Side-chain swaps in an antibody against an ACT domain-containing protein

The target is an ACT domain-containing protein from Herpetosiphon.

Target sequence: MAVDSSAFIVVPVEATVPVLWRAMRSIRTSLNITRIYWHPDEHVRDGCHFRLEVPVAQLHDPATARGRIQSILVDHGAALL

Starting antibody Fv, numbered sequentially along each chain: VH: QVQLQQSGPGLVKPSGTLSLTCAVSGASISSEDYWSWVRQSPGRGLEWIGGIFLLRLKLYSPSLKSRVTMSVDQPKNQFSLHLTSVTAADTAVYYCARFGEYSYYWGQGTLVTVSS VL: DIQLTQSPSSLSVSVGDRVTITCRASQAISDDFAWYQQKPGKAPKLLLYAVDSLGSGVPSRFSGSGSGTDFTLTISSLQPEDFATYYCQHSDNRLFFGGGTKVEIK

Co-folded model of the target and the binder:
């Protein structure tokens, strides 16, 4: 299986939109990035399941970024999927 | 500066379809904000109808879900409301709105009257 | 489904009065909670978001407090431009609005 070594770290989450917005703001500040993309999960269309896409090119330390993103999400009340 | 400009008929016959459009300037409709419709009638407060984010995730009020649709015209930077099978109970001022992390923008409001 | 109940439904007050409006949720809610001011013929205007954060250009005489089920809007010294209807609002992917509180001149 070819891993998509795309421009993004993809993190699936369960959260309400307000929770997701607060968490994304904290991620942008903590990782010093300007933009996070987010999309509804196409398999679960309940308004609470999203995929976050964090641009790798903006990351100072990509190797630790996934763990830091996940920790911030959980701290704001999102559930990792 | 974000502005929301509403258009559409202010008079609709019973059993007809209420159709309103919200034209957005100063921001792209493809932004990650929540693009919503809210209505307000005499004696009632504000009532959420539904909304769209990311151009495709649509959420509707359970009480209106069977009669409401919303759409986006991305080339025109507009989003629209359609409410079918209207009755006098649907007479209200209708607002489009953009809700974001820190910013809340509302259209000017459109009084829609359902009358013979 | 969350219901927001405002009290009082109306107030008759004078310029300079301290005004307190309460909003009670039918169950505990997050701090995704806002207050709006609405004048006749106008769309609602954001006053406070996140319980106690002032909206852009909103005077400091407006303040908010609360958590869980009980939230309060306070106007420390009412000004002539503050006669309006006030609404509370909670967001949980859907929007829930209180029934409003009309603040009018005594």
């Amino acid at each position: 299986m070819a891993v998509d070594s795309s421009a993004f770290i993809v993190v699936p989450v369960e959260a309400t939109v307000p929770v997701l917005w607060r968490a994304m703001r904290s991620i942008r500040t903590s990782l010093n990035i300007t933009r996070i993309y987010w999309h509804p999960d196409e398999h679960v269309r309940d308004g609470c399941h999203f995929r976050l896409e964090v641009p790798v090119a903006q990351l100072h330390d990509p190797a630790t970024a996934r763990g830091r993103i996940q920790s911030i999400l959980v701290d704001h009340g999102a559930a990792l999927l | 500066q974000v502005q929301l400009q509403q258009s559409g008929p202010g008079l609709v016959k019973p059993s007809g379809t209420l159709s309103l459009t919200c034209a957005v300037s100063g921001a792209s409709i493809s932004s990650e904000d929540y693009w919503s419709w809210v209505r307000q009638s005499p004696g009632r407060g504000l009532e959420w109808i539904g909304g769209i984010f990311l151009l495709r995730l649509k959420l509707y009020s359970p009480s209106l879900k069977s009669r409401v649709t919303m759409s986006v015209d991305q080339p025109k930077n507009q989003f629209s409301l359609h409410l079918t099978s209207v009755t006098a109970a649907d007479t209200a001022v209708y607002y489009c709105a953009r809700f974001g992390e820190y910013s809340y923008y509302w259209g000017q409001g459109t009084l829609v009257t359902v009358s013979s | 489904d969350i219901q927001l109940t405002q009290s009082p439904s109306s107030l008759s007050v004078s310029v300079g009065d301290r005004v307190t409006i309460t909003c009670r949720a039918s169950q505990a809610i997050s701090d995704d909670f806002a207050w709006y001011q609405q004048k006749p013929g106008k769309a609602p205007k954001l006053l406070l978001y996140a319980v106690d954060s002032l909206g852009s250009g909103v005077p400091s005489r407006f303040s908010g407090s609360g958590s869980g089920t009980d939230f309060t809007l306070t106007i420390s010294s009412l000004q002539p431009e503050d006669f309006a209807t006030y609404y509370c609002q909670h967001s949980d992917n859907r929007l829930f609005f209180g029934g409003g509180t009309k603040v009018e001149i005594k």

Nothing here is measured in a lab: structures and outcomes alike are computed predictions.

With heavy-chain Phe53→Leu and light-chain Asp32→Tyr, the antibody is predicted to bind the target more avidly. Phe53, in CDR-H2, rests on target Val17, whereas leucine also reaches Trp38 and Phe50. In CDR-L1, Tyr32 gives up the aspartate's salt bridge to target Arg22, keeps Pro18 and adds Trp21. Nearby, heavy-chain Glu32 and Tyr34 pick up target Trp21, while heavy-chain Glu101 gains Arg22 and loses a salt bridge to Arg28. Broader hydrophobic contact probably helps, though neither swap can take the credit alone. Both are carried forward.

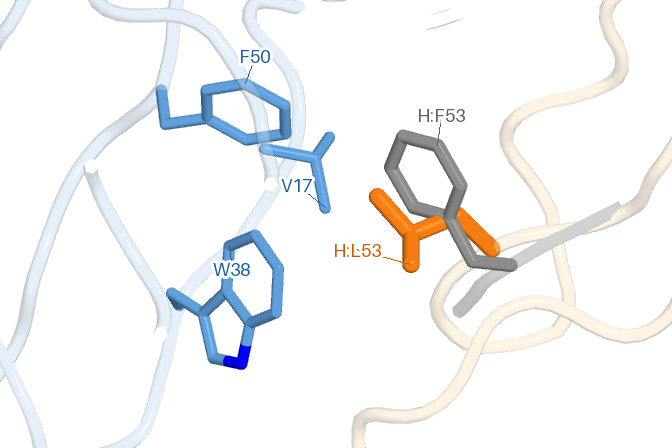
Heavy-chain Phe53→Leu beside target Val17, Trp38 and Phe50, with the old side chain gray, the new one orange and the target's residues blue. Here and below, any dashes link polar atoms that lie close in one sampled model; the discussion ignores those that don't recur across predictions.

Heavy-chain Leu53→Asp, applied to this new design, yields a far looser binder in the prediction. No reliable bound arrangement emerges, so there are no new contacts to read. Leucine sits against target Val17, Trp38 and Phe50, and a carboxylate there would presumably shed its water without finding a charged partner. Leucine stays.

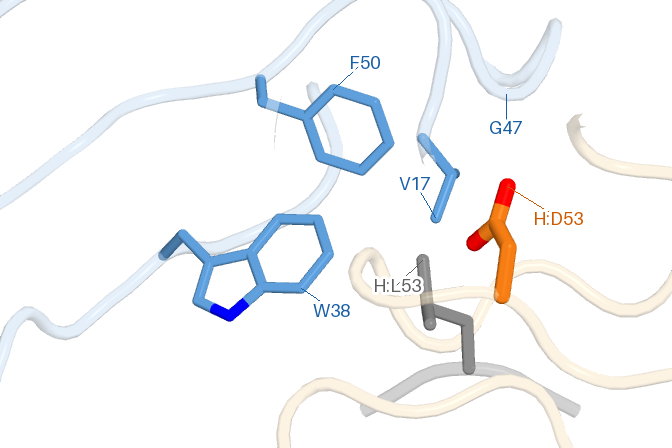
Heavy-chain Leu53→Asp, laid onto the earlier pose, with target Val17, Trp38, Gly47 and Phe50.

When heavy-chain Glu101→Asn is applied, the modelled grip on the target weakens sharply, and the antibody's placement becomes uncertain. This CDR-H3 glutamate lies along Trp21, Arg22 and Arg25 of a target helix and forms a salt bridge with Arg25. Asparagine is shorter and neutral, so it likely gives up both reach and charge pairing. The swap is dropped.

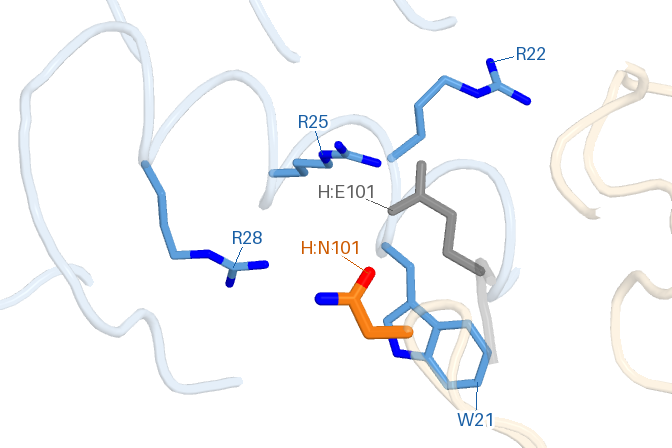
Heavy-chain Glu101→Asn with target Trp21, Arg22, Arg25 and Arg28.

With heavy-chain Gly100→Tyr, one position earlier, the antibody is expected to bind far less avidly. Glycine only grazes target Trp21, and the variant gives no trustworthy complex. There may be no room for a ring, or the loop may need a backbone shape that glycine adopts most easily. Glycine is kept.

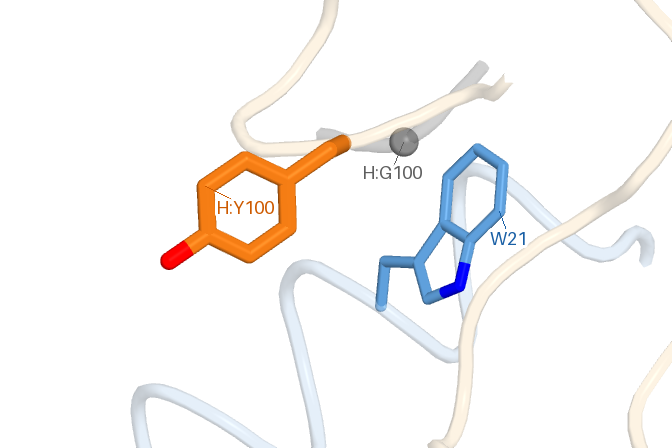
Heavy-chain Gly100→Tyr, laid onto the earlier pose, with target Trp21.

Heavy-chain Arg56→Met and Phe99→Gly together yield a looser predicted binder than the best design so far. Arg56, in CDR-H2, leans on target Pro40, while methionine merely brushes Arg45. Position 99 has only a faint contact with target Trp21 either way, although removing its ring could leave CDR-H3 less well supported. Either swap could be responsible, and neither is kept.

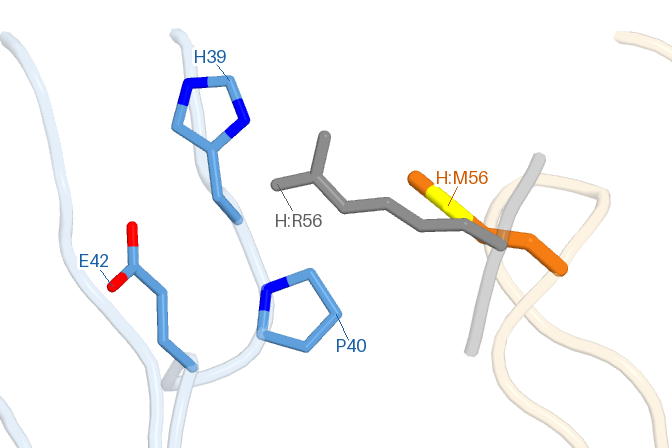
Heavy-chain Arg56→Met with target His39, Pro40 and Glu42.

When light-chain Asp31→Asn is applied, predicted binding stays about the same. The salt bridge from this CDR-L1 residue to target Arg22 becomes a hydrogen bond. Light-chain Tyr32 trades target Trp21 for Val19, and heavy-chain Leu59 picks up target Gly47. A neutral polar partner seems to serve Arg22 about as well as a charged one. With nothing gained, Asp31 stays.

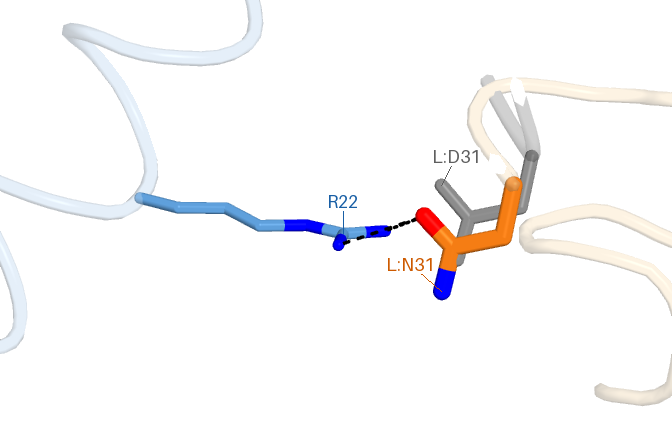
Light-chain Asp31→Asn with target Arg22.

With heavy-chain Leu57→Asn and Gly100→Val, the antibody is predicted to bind much less avidly, and no convincing complex forms. Leu57, in CDR-H2, covers target Pro40, Gly47 and Phe50, a surface that a polar amide probably suits poorly. Valine meanwhile puts a branched side chain near target Trp21, where tyrosine has already fared badly. The two effects cannot be separated, and both swaps are discarded.

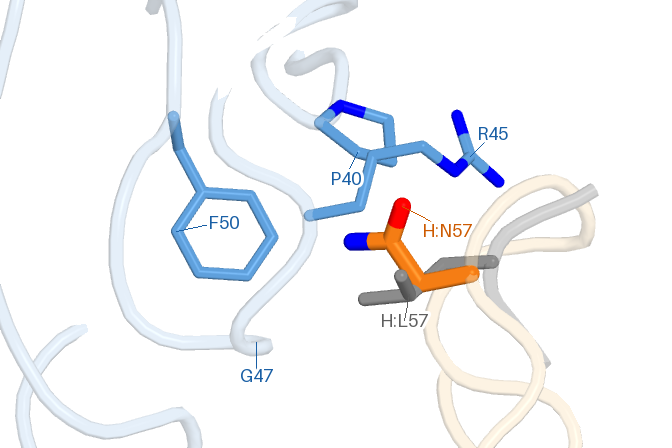
Heavy-chain Leu57→Asn, laid onto the earlier pose, with target Pro40, Arg45, Gly47 and Phe50.

Heavy-chain Glu101→Val yields a far looser binder by prediction, again without a dependable placement. Valine could in principle touch target Trp21, but it cannot pair with Arg25. A polar replacement and a hydrophobic one have now both fared badly, which suggests that glutamate's charge, its length or both matter. Glu101 remains.

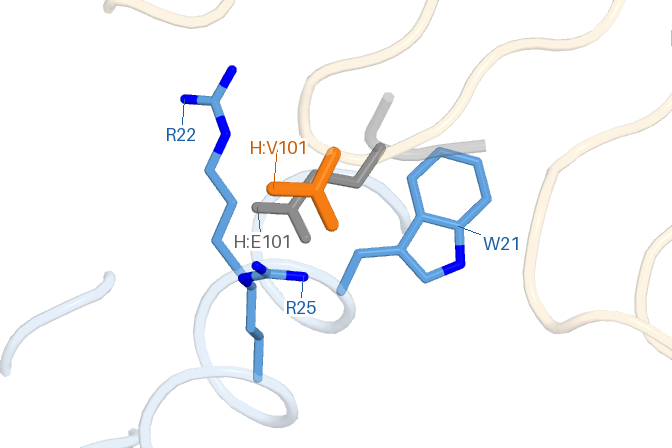
Heavy-chain Glu101→Val with target Trp21, Arg22 and Arg25.

When heavy-chain Leu53→Gly is applied, the computed hold on the target weakens greatly, and the binding arrangement is left unresolved. Glycine adds no charge, but it removes the side chain that meets target Val17, Trp38 and Phe50. Avoiding charge is apparently not enough, and the space needs filling. Leucine is retained.

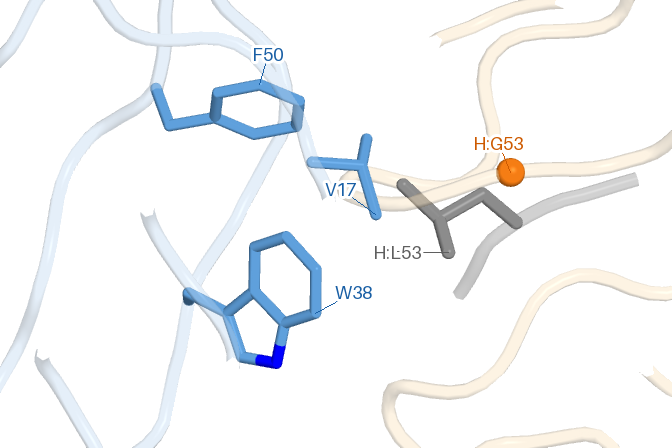
Heavy-chain Leu53→Gly, laid onto the earlier pose, with target Val17, Trp38 and Phe50.

With heavy-chain Glu32→Ile and light-chain Asn93→Ala, the antibody is expected to bind far less avidly. Glu32, in CDR-H1, lies against target Trp38 and hydrogen-bonds to Trp21 through its backbone. Asn93, in CDR-L3, touches target Thr16 and Val17 and hydrogen-bonds to the backbone of Val17 and Gly47. Alanine cannot make those side-chain bonds, and isoleucine may fit poorly, but the variant has no credible complex to inspect and neither swap is tested alone. Both are dropped.

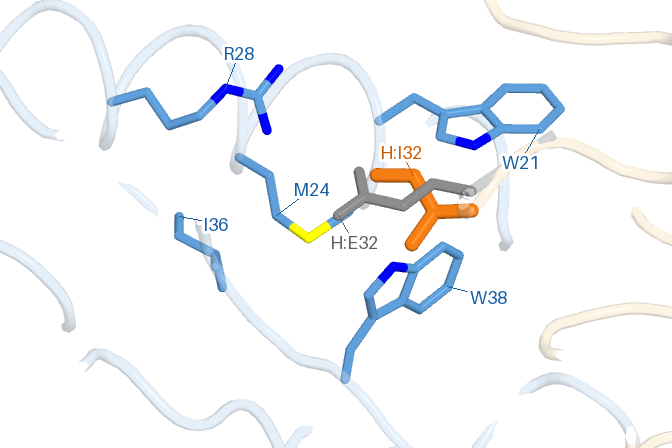
Heavy-chain Glu32→Ile, laid onto the earlier pose, with target Trp21, Met24, Arg28, Ile36 and Trp38.

Heavy-chain Arg56→Asp yields a tighter predicted binder. In place of arginine's contact with target Pro40, aspartate forms a salt bridge with Arg45 in a target loop. Heavy-chain Leu57 slips off target Phe50, and light-chain Asn93 leaves target Val17 to settle against Gly47. Turning a like charge near Arg45 into an opposite one plausibly outweighs these losses, and the earlier methionine offered no such pairing. This becomes the best design so far.

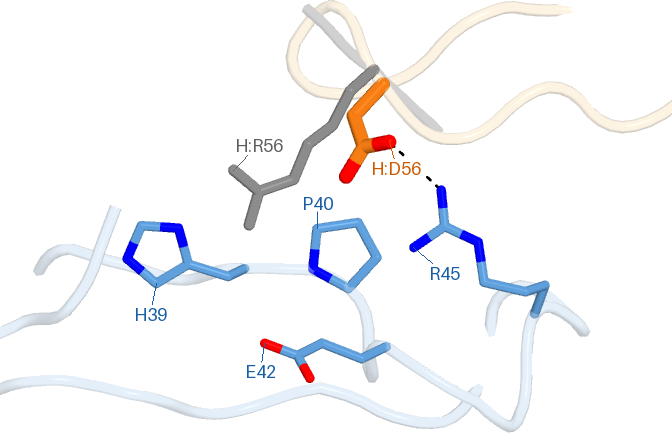
Heavy-chain Arg56→Asp with target His39, Pro40, Glu42 and Arg45.

When heavy-chain Gly100→Asn is applied to that design, binding is predicted to weaken. Asparagine skims target Trp21 just as glycine does, so the contacts do not explain the loss. Every variant with a side chain here has done worse, which hints at tight space or a backbone preference for glycine. Gly100 stays.

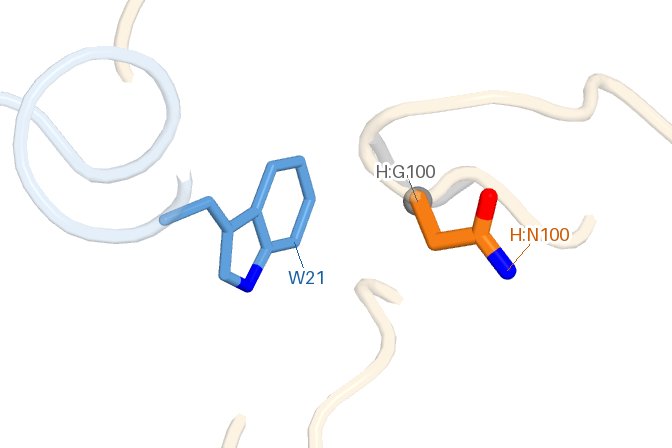
Heavy-chain Gly100→Asn with target Trp21.

With light-chain Ser91→Leu, the antibody is expected to bind more avidly. The small CDR-L3 serine hardly reaches target Pro18, whereas leucine nestles against both Pro18 and Trp21. Heavy-chain Leu54 adds target His39 and Phe50, and heavy-chain Leu57 regains Phe50, though heavy-chain Tyr102 loses its hydrogen bond to target Arg25. Leucine seems to fill a gap beside the hydrophobic face of the helix, and it is carried forward.

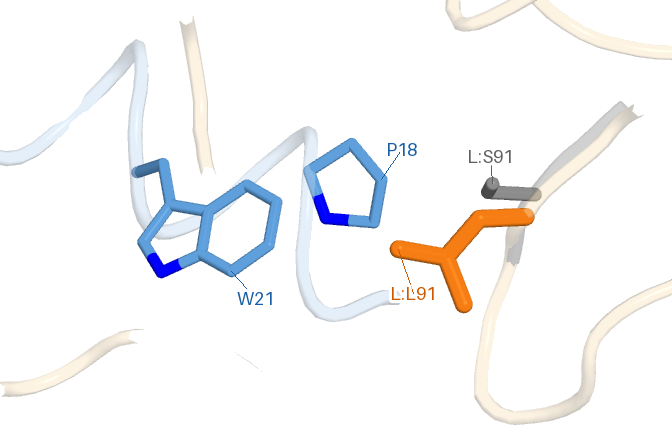
Light-chain Ser91→Leu with target Pro18 and Trp21.

Heavy-chain Leu53→Arg, applied to the updated design, yields a far looser binder in the prediction, with no settled position on the target. Arginine has the bulk that glycine lacks, but it brings a long, charged side chain to target Val17, Trp38 and Phe50. This patch appears to accept neither sign of charge, and Leu53 is kept.

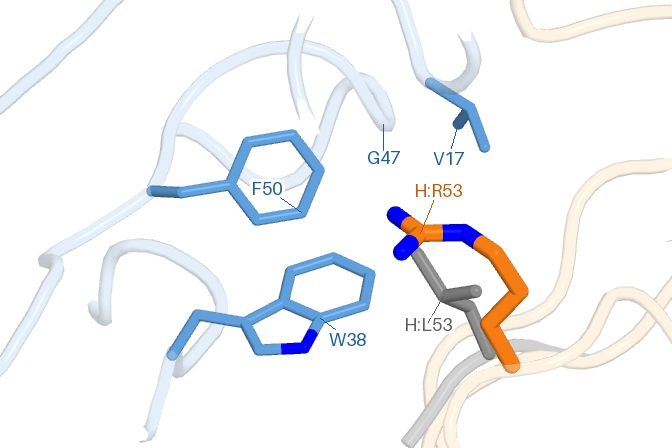
Heavy-chain Leu53→Arg with target Val17, Trp38, Gly47 and Phe50.

When heavy-chain Leu53→Ala and light-chain Leu91→Arg are applied, predicted binding weakens sharply, and the complex can no longer be placed reliably. Alanine is probably too short to span target Val17, Trp38 and Phe50. Arginine replaces the leucine against target Pro18 and Trp21, bringing positive charge to a helix that already carries arginines. Either could account for the loss, and neither is kept.

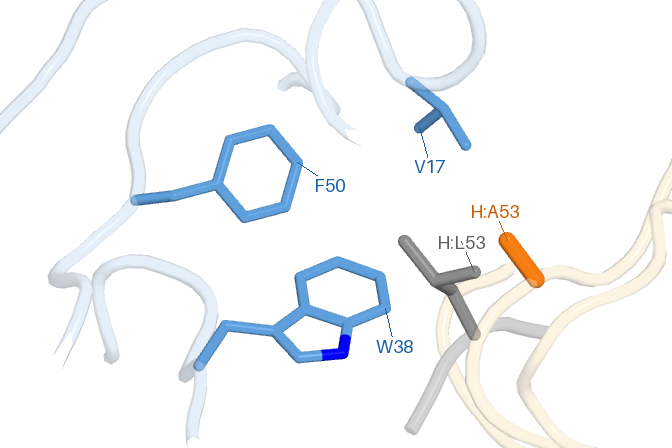
Heavy-chain Leu53→Ala with target Val17, Trp38 and Phe50.

The best design overall carries heavy-chain Phe53→Leu and Arg56→Asp with light-chain Asp32→Tyr and Ser91→Leu. It is predicted to bind far better than the starting antibody, with a confidently modelled interface.

Final sequence: VH: QVQLQQSGPGLVKPSGTLSLTCAVSGASISSEDYWSWVRQSPGRGLEWIGGILLLDLKLYSPSLKSRVTMSVDQPKNQFSLHLTSVTAADTAVYYCARFGEYSYYWGQGTLVTVSS VL: DIQLTQSPSSLSVSVGDRVTITCRASQAISDYFAWYQQKPGKAPKLLLYAVDSLGSGVPSRFSGSGSGTDFTLTISSLQPEDFATYYCQHLDNRLFFGGGTKVEIK

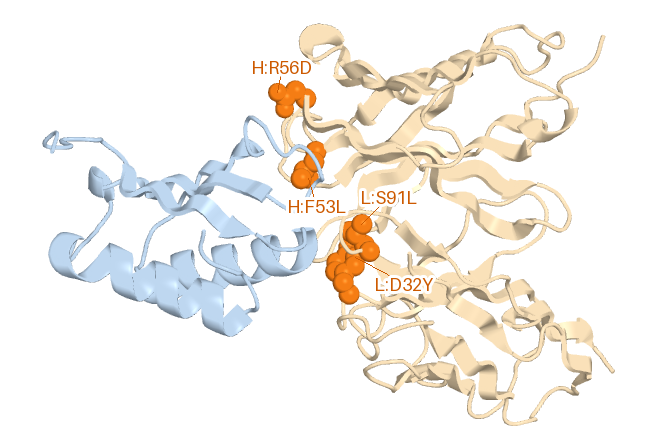
The whole final complex, with the target pale blue, the antibody pale orange and the side chains that differ from the start as orange spheres.

The predictions favor a binder that covers two hydrophobic patches. One, formed by target Val17, Trp38, Pro40 and Phe50, is met by heavy-chain Leu53, Leu54 and Leu57, with position 53 needing a sizeable nonpolar side chain. The other, target Pro18 and Trp21, suits light-chain Leu91 and Tyr32, with heavy-chain Tyr34 also against the tryptophan.

Around these patches, the predictions favor acids facing the target's arginines: heavy-chain Glu101 for Arg25 and heavy-chain Asp56 for Arg45. At light-chain position 31, opposite target Arg22, aspartate and asparagine do about equally well. Heavy-chain Glu32 and light-chain Asn93 supply hydrogen bonds and look worth keeping, though they are only tested together. The changes to avoid are a charged or tiny residue at heavy-chain position 53, a short neutral one in place of heavy-chain Glu101, and added bulk at heavy-chain Gly100.